The target is the taxis protein CheF2, or possibly one domain of it. Its site combines the exposed face of several strands with neighbouring loops and helices, and the binder is a helical miniprotein of 63 residues. Every structure here is computed, and every verdict on binding comes from a prediction of the interface, not from a measurement.

Target sequence: MSESAIADFVSSFIPDTATHVEPVRGRVVMSKRRIVLAADDEKTTIPLNGVFDVQHETAPGDLARFFEDTVTIAYEHDEDRHVAVIEGGGSTVDRFVTLVFKALVHGTTVYAKHPARRGGRITDQPFEKGNLALSPGDLTITGDADTTIDLSTVSHFERVDREVNGSNKQLLSVRHMGSTGPITTELALSSGRKMNLLGRYIRLQYTHLKQELADVTLTSEEIEALVAIYSSGPNASLAAVLGVDASRVTMLLNDLIEKELVTDDDGIALTSLGRAAVSEHIEDVNL

Starting binder sequence: MKITLKQVAKLIYENGIKTKEEGLKLLKKEYPDIPKKKATKLYNLAFLIKYIFPDSFKEWFKK

Predicted complex (target, then binder):
């Protein structure tokens, strides 16, 4: 009677029912319906349909003695509310967090206005019905709305009040990059819980990439090269666009590859960090 | 007799506790048998959760 596990790894955790103050080492096992924290003497079951908040962040200063990074899950089970804290470091946990959010919001009905703004201009596009689909780095709305938000390019998002079909609704407003420049997409979900969880997911992507980007130093020539790749694609003559010779283009691309802003796996392309750098630069210039 | 993490977080929330000194004093008052080391660790962990979930901290205690 076991469900298929979609995540299964060793970690340390502390459920809110613990009378012990030390994290316990055990297994974190996730299926489509639940997360189980299993240790030698105890088991905690977190029903996914009861989860109402998830956070993944670095523990602050003095508190890092217990956990450096945390995944904290707030959930309801048997008419009672709980929190569990899980050690949050490493790529396995990053993948786990993505799977948790996917299990919580994938397939959810959404109404999307896309674009709601082009740069600073409000559009007259209608809200259209669709379903959320999460994949690595992307938030897709399938169906009539049929659009994709590249989460690496998100520069701003917020909850806003809008009149939608004669009634006031709370929306998520997401500023990101379209094919021709900055755009805003507005999203409405029928469940406040699901809208909060979606906002948490977007914030995790937004905050993480902005923090990584702050550690990268770029020259004006490097930024121009990234913008050219973004706008014109890898087959455009970067030498012509940049006004430099081919050997300088090669040096720029090698430097950008070393900084992990560009890949050359199947032709020259921007990484997620590279797209975030372009988005931040265009946002700063235009606003 | 045994105090849980949730009970400590609830005391912090209900009493508007803002400092560790206040929190440990209250814990000792409400649970006189609590060892000092345990009270300190529970306070720190409950405070970490409050830091992580500032907008949702009170939702943790609703039924």
């Amino acid at each position: 009677m076991s469900e298929s596990a979609i995540a299964d790894f060793v970690s340390s955790f502390i459920p809110d029912t613990a009378t012990h103050v030390e994290p316990v080492r055990g297994r974190v096992v996730m299926s489509k319906r639940r997360i189980v924290l299993a240790a030698d003497d105890e088991k905690t079951t977190i029903p996914l349909n009861g989860v109402f908040d998830v956070q993944h962040e670095t523990a602050p200063g003095d508190l890092a003695r217990f956990f450096e990074d945390t995944v904290t899950i707030a959930y309801e089970h048997d008419e009672d509310r709980h929190v569990a804290v899980i050690e949050g470091g490493g790529s396995t946990v990053d993948r786990f967090v993505t799977l948790v959010f996917k299990a919580l919001v994938h397939g959810t009905t959404v109404y999307a206005k896309h674009p709601a703004r082009r740069g600073g201009r409000i559009t007259d596009q209608p809200f259209e019905k669709g379903n959320l689909a999460l994949s690595p780095g992307d938030l897709t709305i399938t169906g009539d709305a049929d659009t994709t938000i590249d989460l690496s390019t998100v520069s701003h998002f917020e909850r806003v009040d809008r009149e939608v079909n004669g009634s006031n609704k709370q929306l998520l407003s997401v500023r990101h990059m379209g094919s021709t420049g900055p755009i805003t997409t507005e999203l409405a979900l029928s469940s406040g819980r699901k809208m909060n969880l979606l906002g948490r997911y977007i914030r995790l992507q937004y905050t993480h990439l902005k923090q990584e980007l702050a550690d990268v130093t770029l020259t004006s020539e490097e930024i121009e090269a990234l913008v050219a790749i973004y706008s014109s694609g890898p087959n455009a003559s970067l030498a012509a666009v940049l006004g430099v010779d081919a050997s300088r283009v090669t040096m720029l691309l090698n430097d950008l590859i070393e900084k992990e802003l560009v890949t050359d796996d199947d032709g020259i392309a921007l990484t997620s960090l590279g797209r975030a750098a372009v988005s931040e630069h265009i946002e700063d210039v235009n606003l | 007799m045994k105090i849980t993490l949730k009970q400590v977080a609830k005391l912090i929330y209900e009493n508007g506790i803002k400092t560790k000194e206040e929190g440990l004093k209250l814990l000792k008052k409400e649970y006189p048998d609590i060892p000092k080391k345990k009270a300190t660790k529970l306070y720190n962990l409950a405070f970490l959760i409050k830091y992580i979930f500032p907008d949702s901290f009170k939702e943790w205690f609703k039924k």

In the starting model, the binder's first helix begins beside the target's D16 to T19 loop. Its third helix runs from target V21 across the hydrophobic I14, V83 and V85 to P60 and L63, and its fourth lies by target F52, D53 and R81. Each mutant is compared with the parent, the best design up to that point, and mutations always refer to the binder.

The first mutant combines I3->R, L45->K and K63->N, and it scores below the parent. No reliable pose is predicted for it. In the parent, binder I3 and K63 lie in loops near the chain ends and only graze the target, while L45, on the third helix, rests against target I14. Putting a charge against that hydrophobic side chain is a likely cost, though the three mutations cannot be separated. The starting design remains the parent.

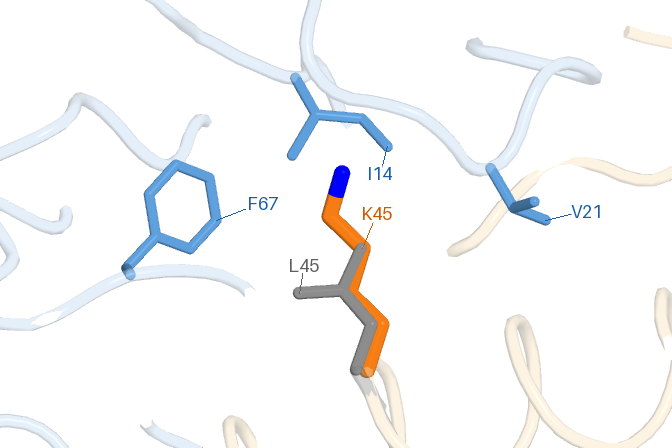
L45->K near target I14, V21 and F67, with the mutant overlaid on the parent's pose; in the close-ups the old side chain is gray, the new one orange and the target's residues blue. Throughout, dashed lines are the polar contacts of just the one model drawn; the description keeps to bonds found in a majority of the models.

F53->N, in the loop after the third helix, scores about level with the parent. The phenylalanine spreads over target D53, V54, Q55, T72 and A74, whereas the asparagine reaches only Q55. Elsewhere, binder L45 picks up target F66. The ring seems dispensable despite its broad footprint, perhaps because much of the surface it covers is polar. The parent is unchanged.

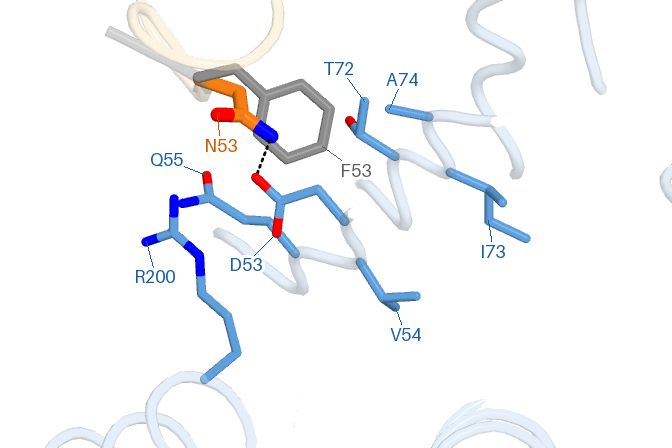
F53->N beside target D53, V54, Q55, T72 and A74.

Pairing K38->R with F53->N gives a mutant that is expected to be a stronger binder. On the third helix, R38 keeps the lysine's hydrogen bond to the backbone of target T19 and also leans on V21. Binder N53 now hydrogen bonds to target Q55. Binder L5 and L45 gain target I14 and F66 respectively, and binder I52 moves from Q55 to T70. Since F53->N alone made little difference, the arginine appears to tip the balance, at least alongside N53. Both mutations are carried forward.

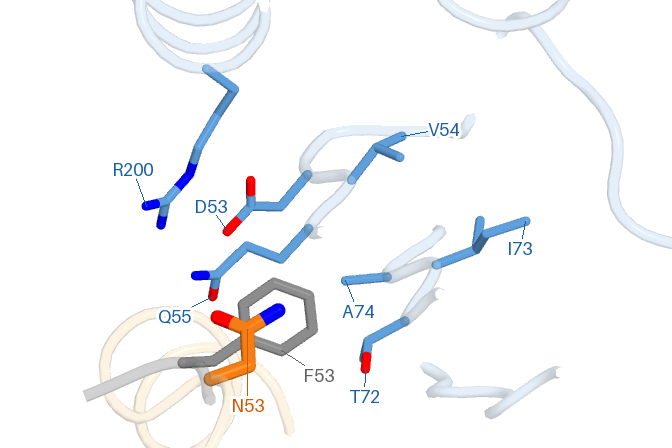
F53->N, from the mutant that also carries K38->R, with target D53, Q55, T72 and A74.

With L42->F, one turn along the same helix, the design scores above the parent. The leucine touches only target V21, while the phenylalanine extends along T19, H20 and V21. A broad, flat side chain probably covers this stretch of loop more fully. This mutant becomes the parent.

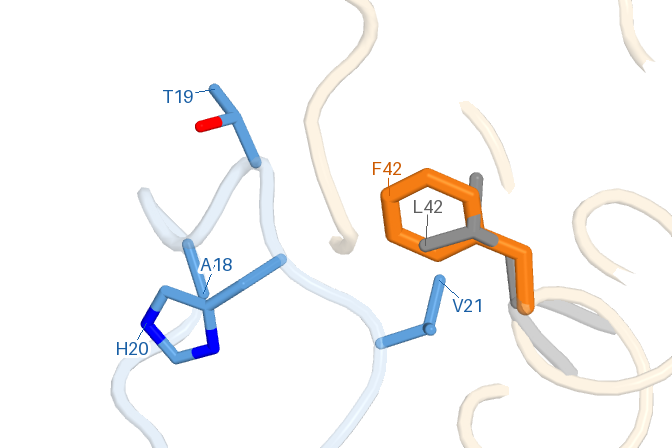
L42->F against the target loop from A18 to V21.

The next mutant, R38->M with F42->N, scores far below the parent. The prediction no longer settles on a trustworthy pose. Methionine cannot donate the hydrogen bond that R38 makes to the target T19 backbone, and asparagine is a small, polar substitute for the ring lying along T19 to V21. Either loss, or both, could loosen the hold on this loop. R38 and F42 stay.

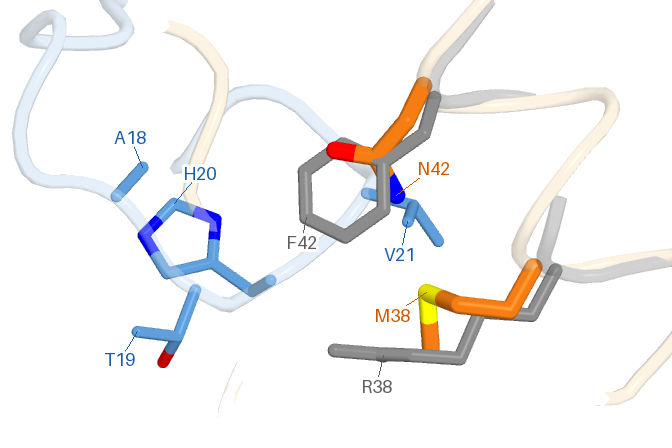
R38->M and F42->N by target A18 to V21, with the mutant overlaid on the parent's pose.

L48->A, Y51->V and I52->V together, all toward the end of the third helix, yield a predicted weaker binder. Binder A48 keeps target L63 but loses F66, and V51 still meets P60. V52 trades target E57 and T70 for P60 and a backbone hydrogen bond to Q55. Farther off, binder L5 loses target I14, and the salt bridge from binder K41 to target E22 disappears. All three side chains shrink, so the helix plausibly fills the site less well, but no single mutation can be blamed. None is kept.

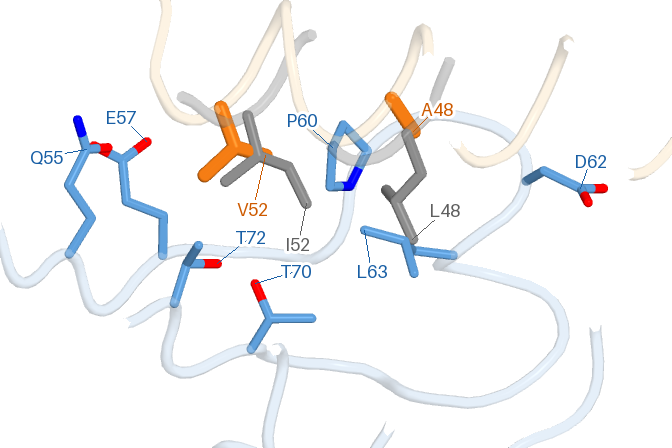
L48->A and I52->V among target Q55, E57, P60, L63 and T70.

A mutant with L5->I and N44->Y scores above the parent. In the first helix, I5 retains the leucine's contacts with target I14 and D16 and its backbone hydrogen bond to A18, and adds one to the backbone of D16. In the third, N44 touches only target F66, whereas Y44 spans D62, R65 and F66. Tyrosine suits a helix surface that mixes charged and aromatic groups.

The pose also shifts. Binder K41, L48 and W60 gain target F66, V83 and R200 respectively, while binder F42, I49 and Y51 let go of T19, V85 and P60. The benefit could come from either mutation or from the new seating, and both mutations pass into the parent.

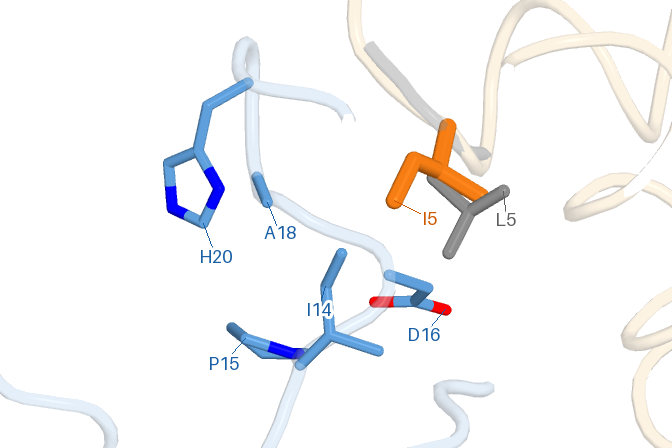
L5->I next to target I14, P15, D16 and A18.

Introducing L45->Q and F57->N drops the design far below the parent. Its placement on the target is uncertain. In the parent, binder L45 sits among target I14, V21 and F66, and binder F57, on the fourth helix, lies against target F52 and N196. Both mutations replace a hydrophobic side chain with a polar amide. This is the second polar residue at position 45 to accompany a lost pose, which suggests a need for hydrophobic character there, although neither was tested alone. The parent stands.

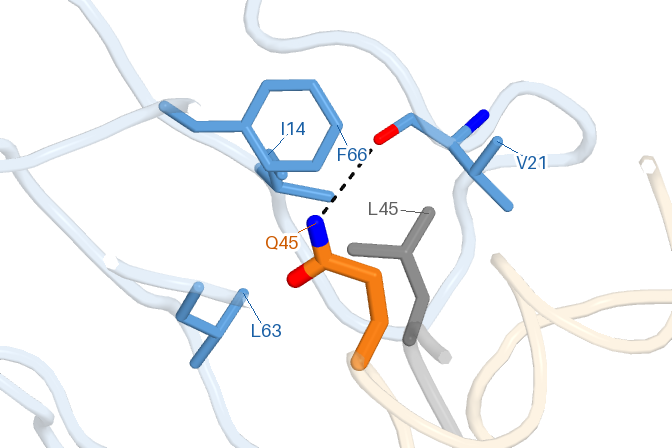
L45->Q with target I14, V21, L63 and F66.

F61->L, a single mutation in the fourth helix, is expected to make a much weaker binder. Again no dependable pose emerges. The parent's F61 fits against target F157, R159, N196 and G199, where a strand meets a helix. Leucine is also hydrophobic, so the size and flat shape of the ring probably matter, letting it lie close to the glycine and reach the target's phenylalanine. F61 is retained.

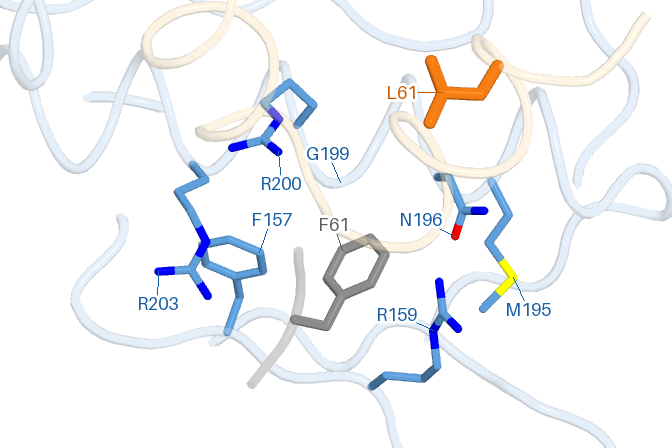
F61->L near target F157, R159, N196 and G199, with the mutant overlaid on the parent's pose.

Changing the first helix by K6->Q puts the mutant below the parent. Glutamine preserves the contact with target D16 and the hydrogen bonds to the backbones of D16 and R81. However, the lysine's salt bridge to target D80 gives way to hydrogen bonds with D80 and H82, and binder L48 loses target V83. Neutral hydrogen bonds apparently do not replace a positive charge in this acidic spot, and the lysine stays.

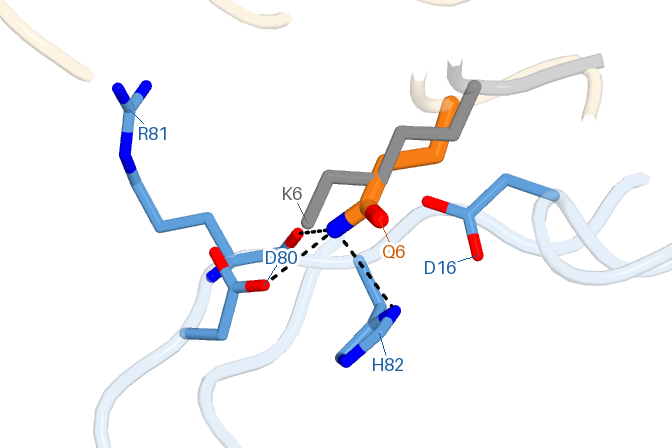
K6->Q among target D16, D80, R81 and H82.

Y43->H plus Y51->K, both on the third helix, scores well below the parent, by a large margin. Binder Y43 only brushes target D62, and H43 has no lasting contact. Binder Y51 lies across target Q55, T72 and V83, but K51 leaves them for P60. The pose shifts, with binder Y44, L45 and L48 losing target R65, V21 and V83 and finding only partial replacements. Removing the ring at position 51 from the strands is the more evident cause, though it is not isolated. Neither mutation is adopted.

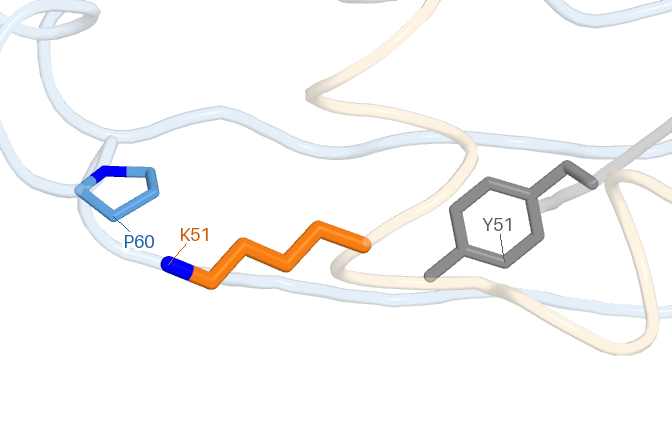
Y51->K beside target P60, with the parent overlaid on the mutant's pose.

The triple mutant T40->L, I52->L and W60->E is predicted to bind more strongly than the parent. Position 40, on the third helix, has no persistent target contact before or after. At the end of that helix, I52 only skims target R81 and V83, whereas L52 settles against R81, H82 and V83 and forms a backbone hydrogen bond with R81. On the fourth helix, E60 exchanges the tryptophan's contacts with target D53 and R200 for a salt bridge to R200, keeping the backbone hydrogen bond to R203. Closer fit and complementary charge are both plausible contributors, in unknown shares. All three mutations are carried forward.

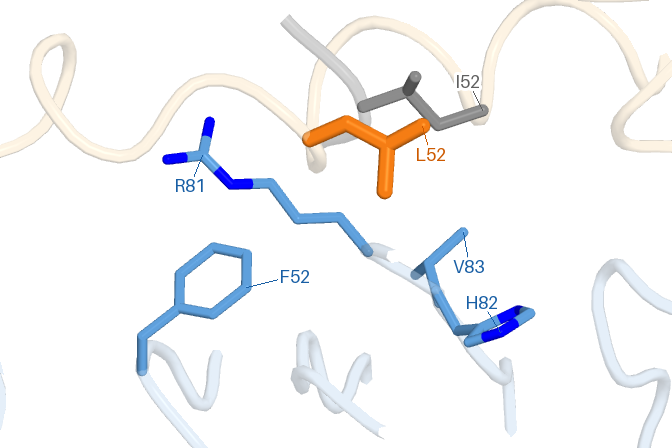
I52->L with target F52, R81, H82 and V83.

K6->Q, applied to this new parent, scores far below it. As before, the backbone hydrogen bonds survive and the salt bridge to target D80 becomes a neutral hydrogen bond. This time binder Y44 also loses target F66, and binder F47 loses P60 and G61. The charge may help hold the whole binder in position, though the local contacts do not explain why the penalty is larger here. The parent keeps K6.

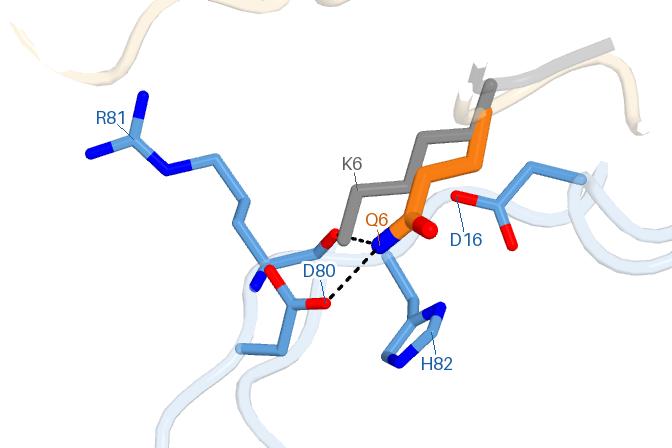
K6->Q in the updated parent, next to target D16, D80, R81 and H82.

Combining K6->Q with Q7->S and K18->E also gives an expected much weaker binder. Binder positions 7, in the first helix, and 18, in a loop, stay clear of the target in both designs. Q6 hydrogen bonds to target D80 and H82, and binder F47 again comes away from P60 and G61. A new salt bridge from binder E60 to target R203 does not make up the difference. K6->Q alone is enough for a drop of this kind, and the parent is left as it is.

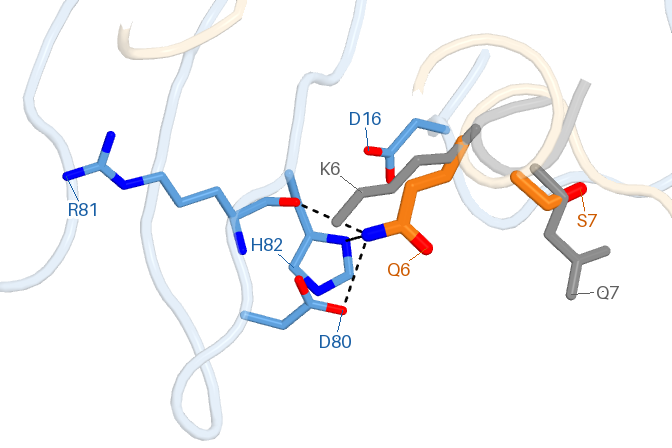
K6->Q and Q7->S, shown with target D16, D80, R81 and H82.

F47->M, on the third helix, lands far below the parent. The phenylalanine covers target P60, G61 and L63, while methionine makes no stable contact with the target. Binder L48 also loses target V83, and binder Y51 loses its hydrogen bond to E57, despite added contacts from binder Y44 and I49. A rigid ring probably lies against the proline and glycine better than a flexible chain can. The mutation is not kept.

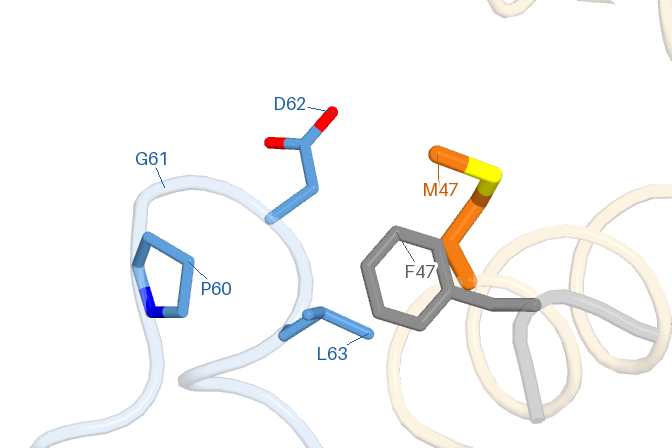
F47->M near target P60, G61, D62 and L63.

The best design overall is the one that emerged from T40->L, I52->L and W60->E, and it also carries L5->I, K38->R, L42->F, N44->Y and F53->N. It scores far above the starting design, and its interface is predicted with confidence.

Final binder sequence: MKITIKQVAKLIYENGIKTKEEGLKLLKKEYPDIPKKRALKFYYLAFLIKYLNPDSFKEEFKK

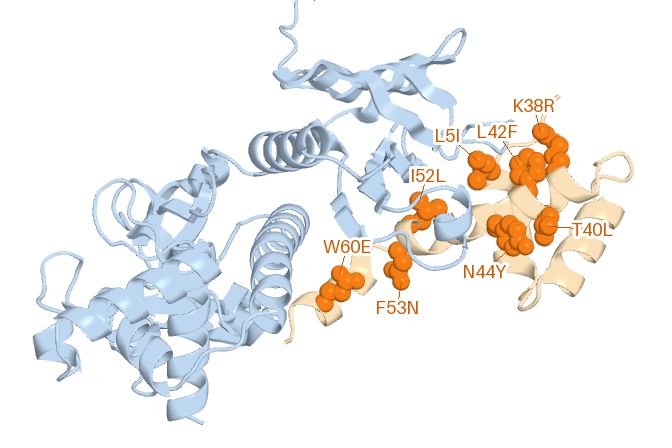
The whole final complex, with the target in pale blue, the binder in pale orange and the side chains that differ from the start as orange spheres.

For this target, the predictions most clearly favor three binder residues, each tested by a single mutation. These are a positively charged K6 facing target D80, an aromatic F47 over P60, G61 and L63, and an aromatic F61 against F157, R159 and G199. At the target's T19 to V21 loop, they favor phenylalanine over leucine at binder position 42, and arginine at 38 in the presence of N53.

The remaining preferences rest on combined mutations and are less certain. Binder I5, L45, L48 and L52 supply hydrophobic bulk along target I14, V21, L63, F66 and V83. Binder Y44 and Y51 cover mixed polar and nonpolar surfaces, F57 lies against target D53 and R200, and an acidic E60 pairs with R200. Binder position 53 tolerates a small polar residue. The predictions argue against neutralising K6, replacing the rings at 47 and 61 even with leucine or methionine as tried here, placing polar side chains at 45, or shrinking the third helix's contact face.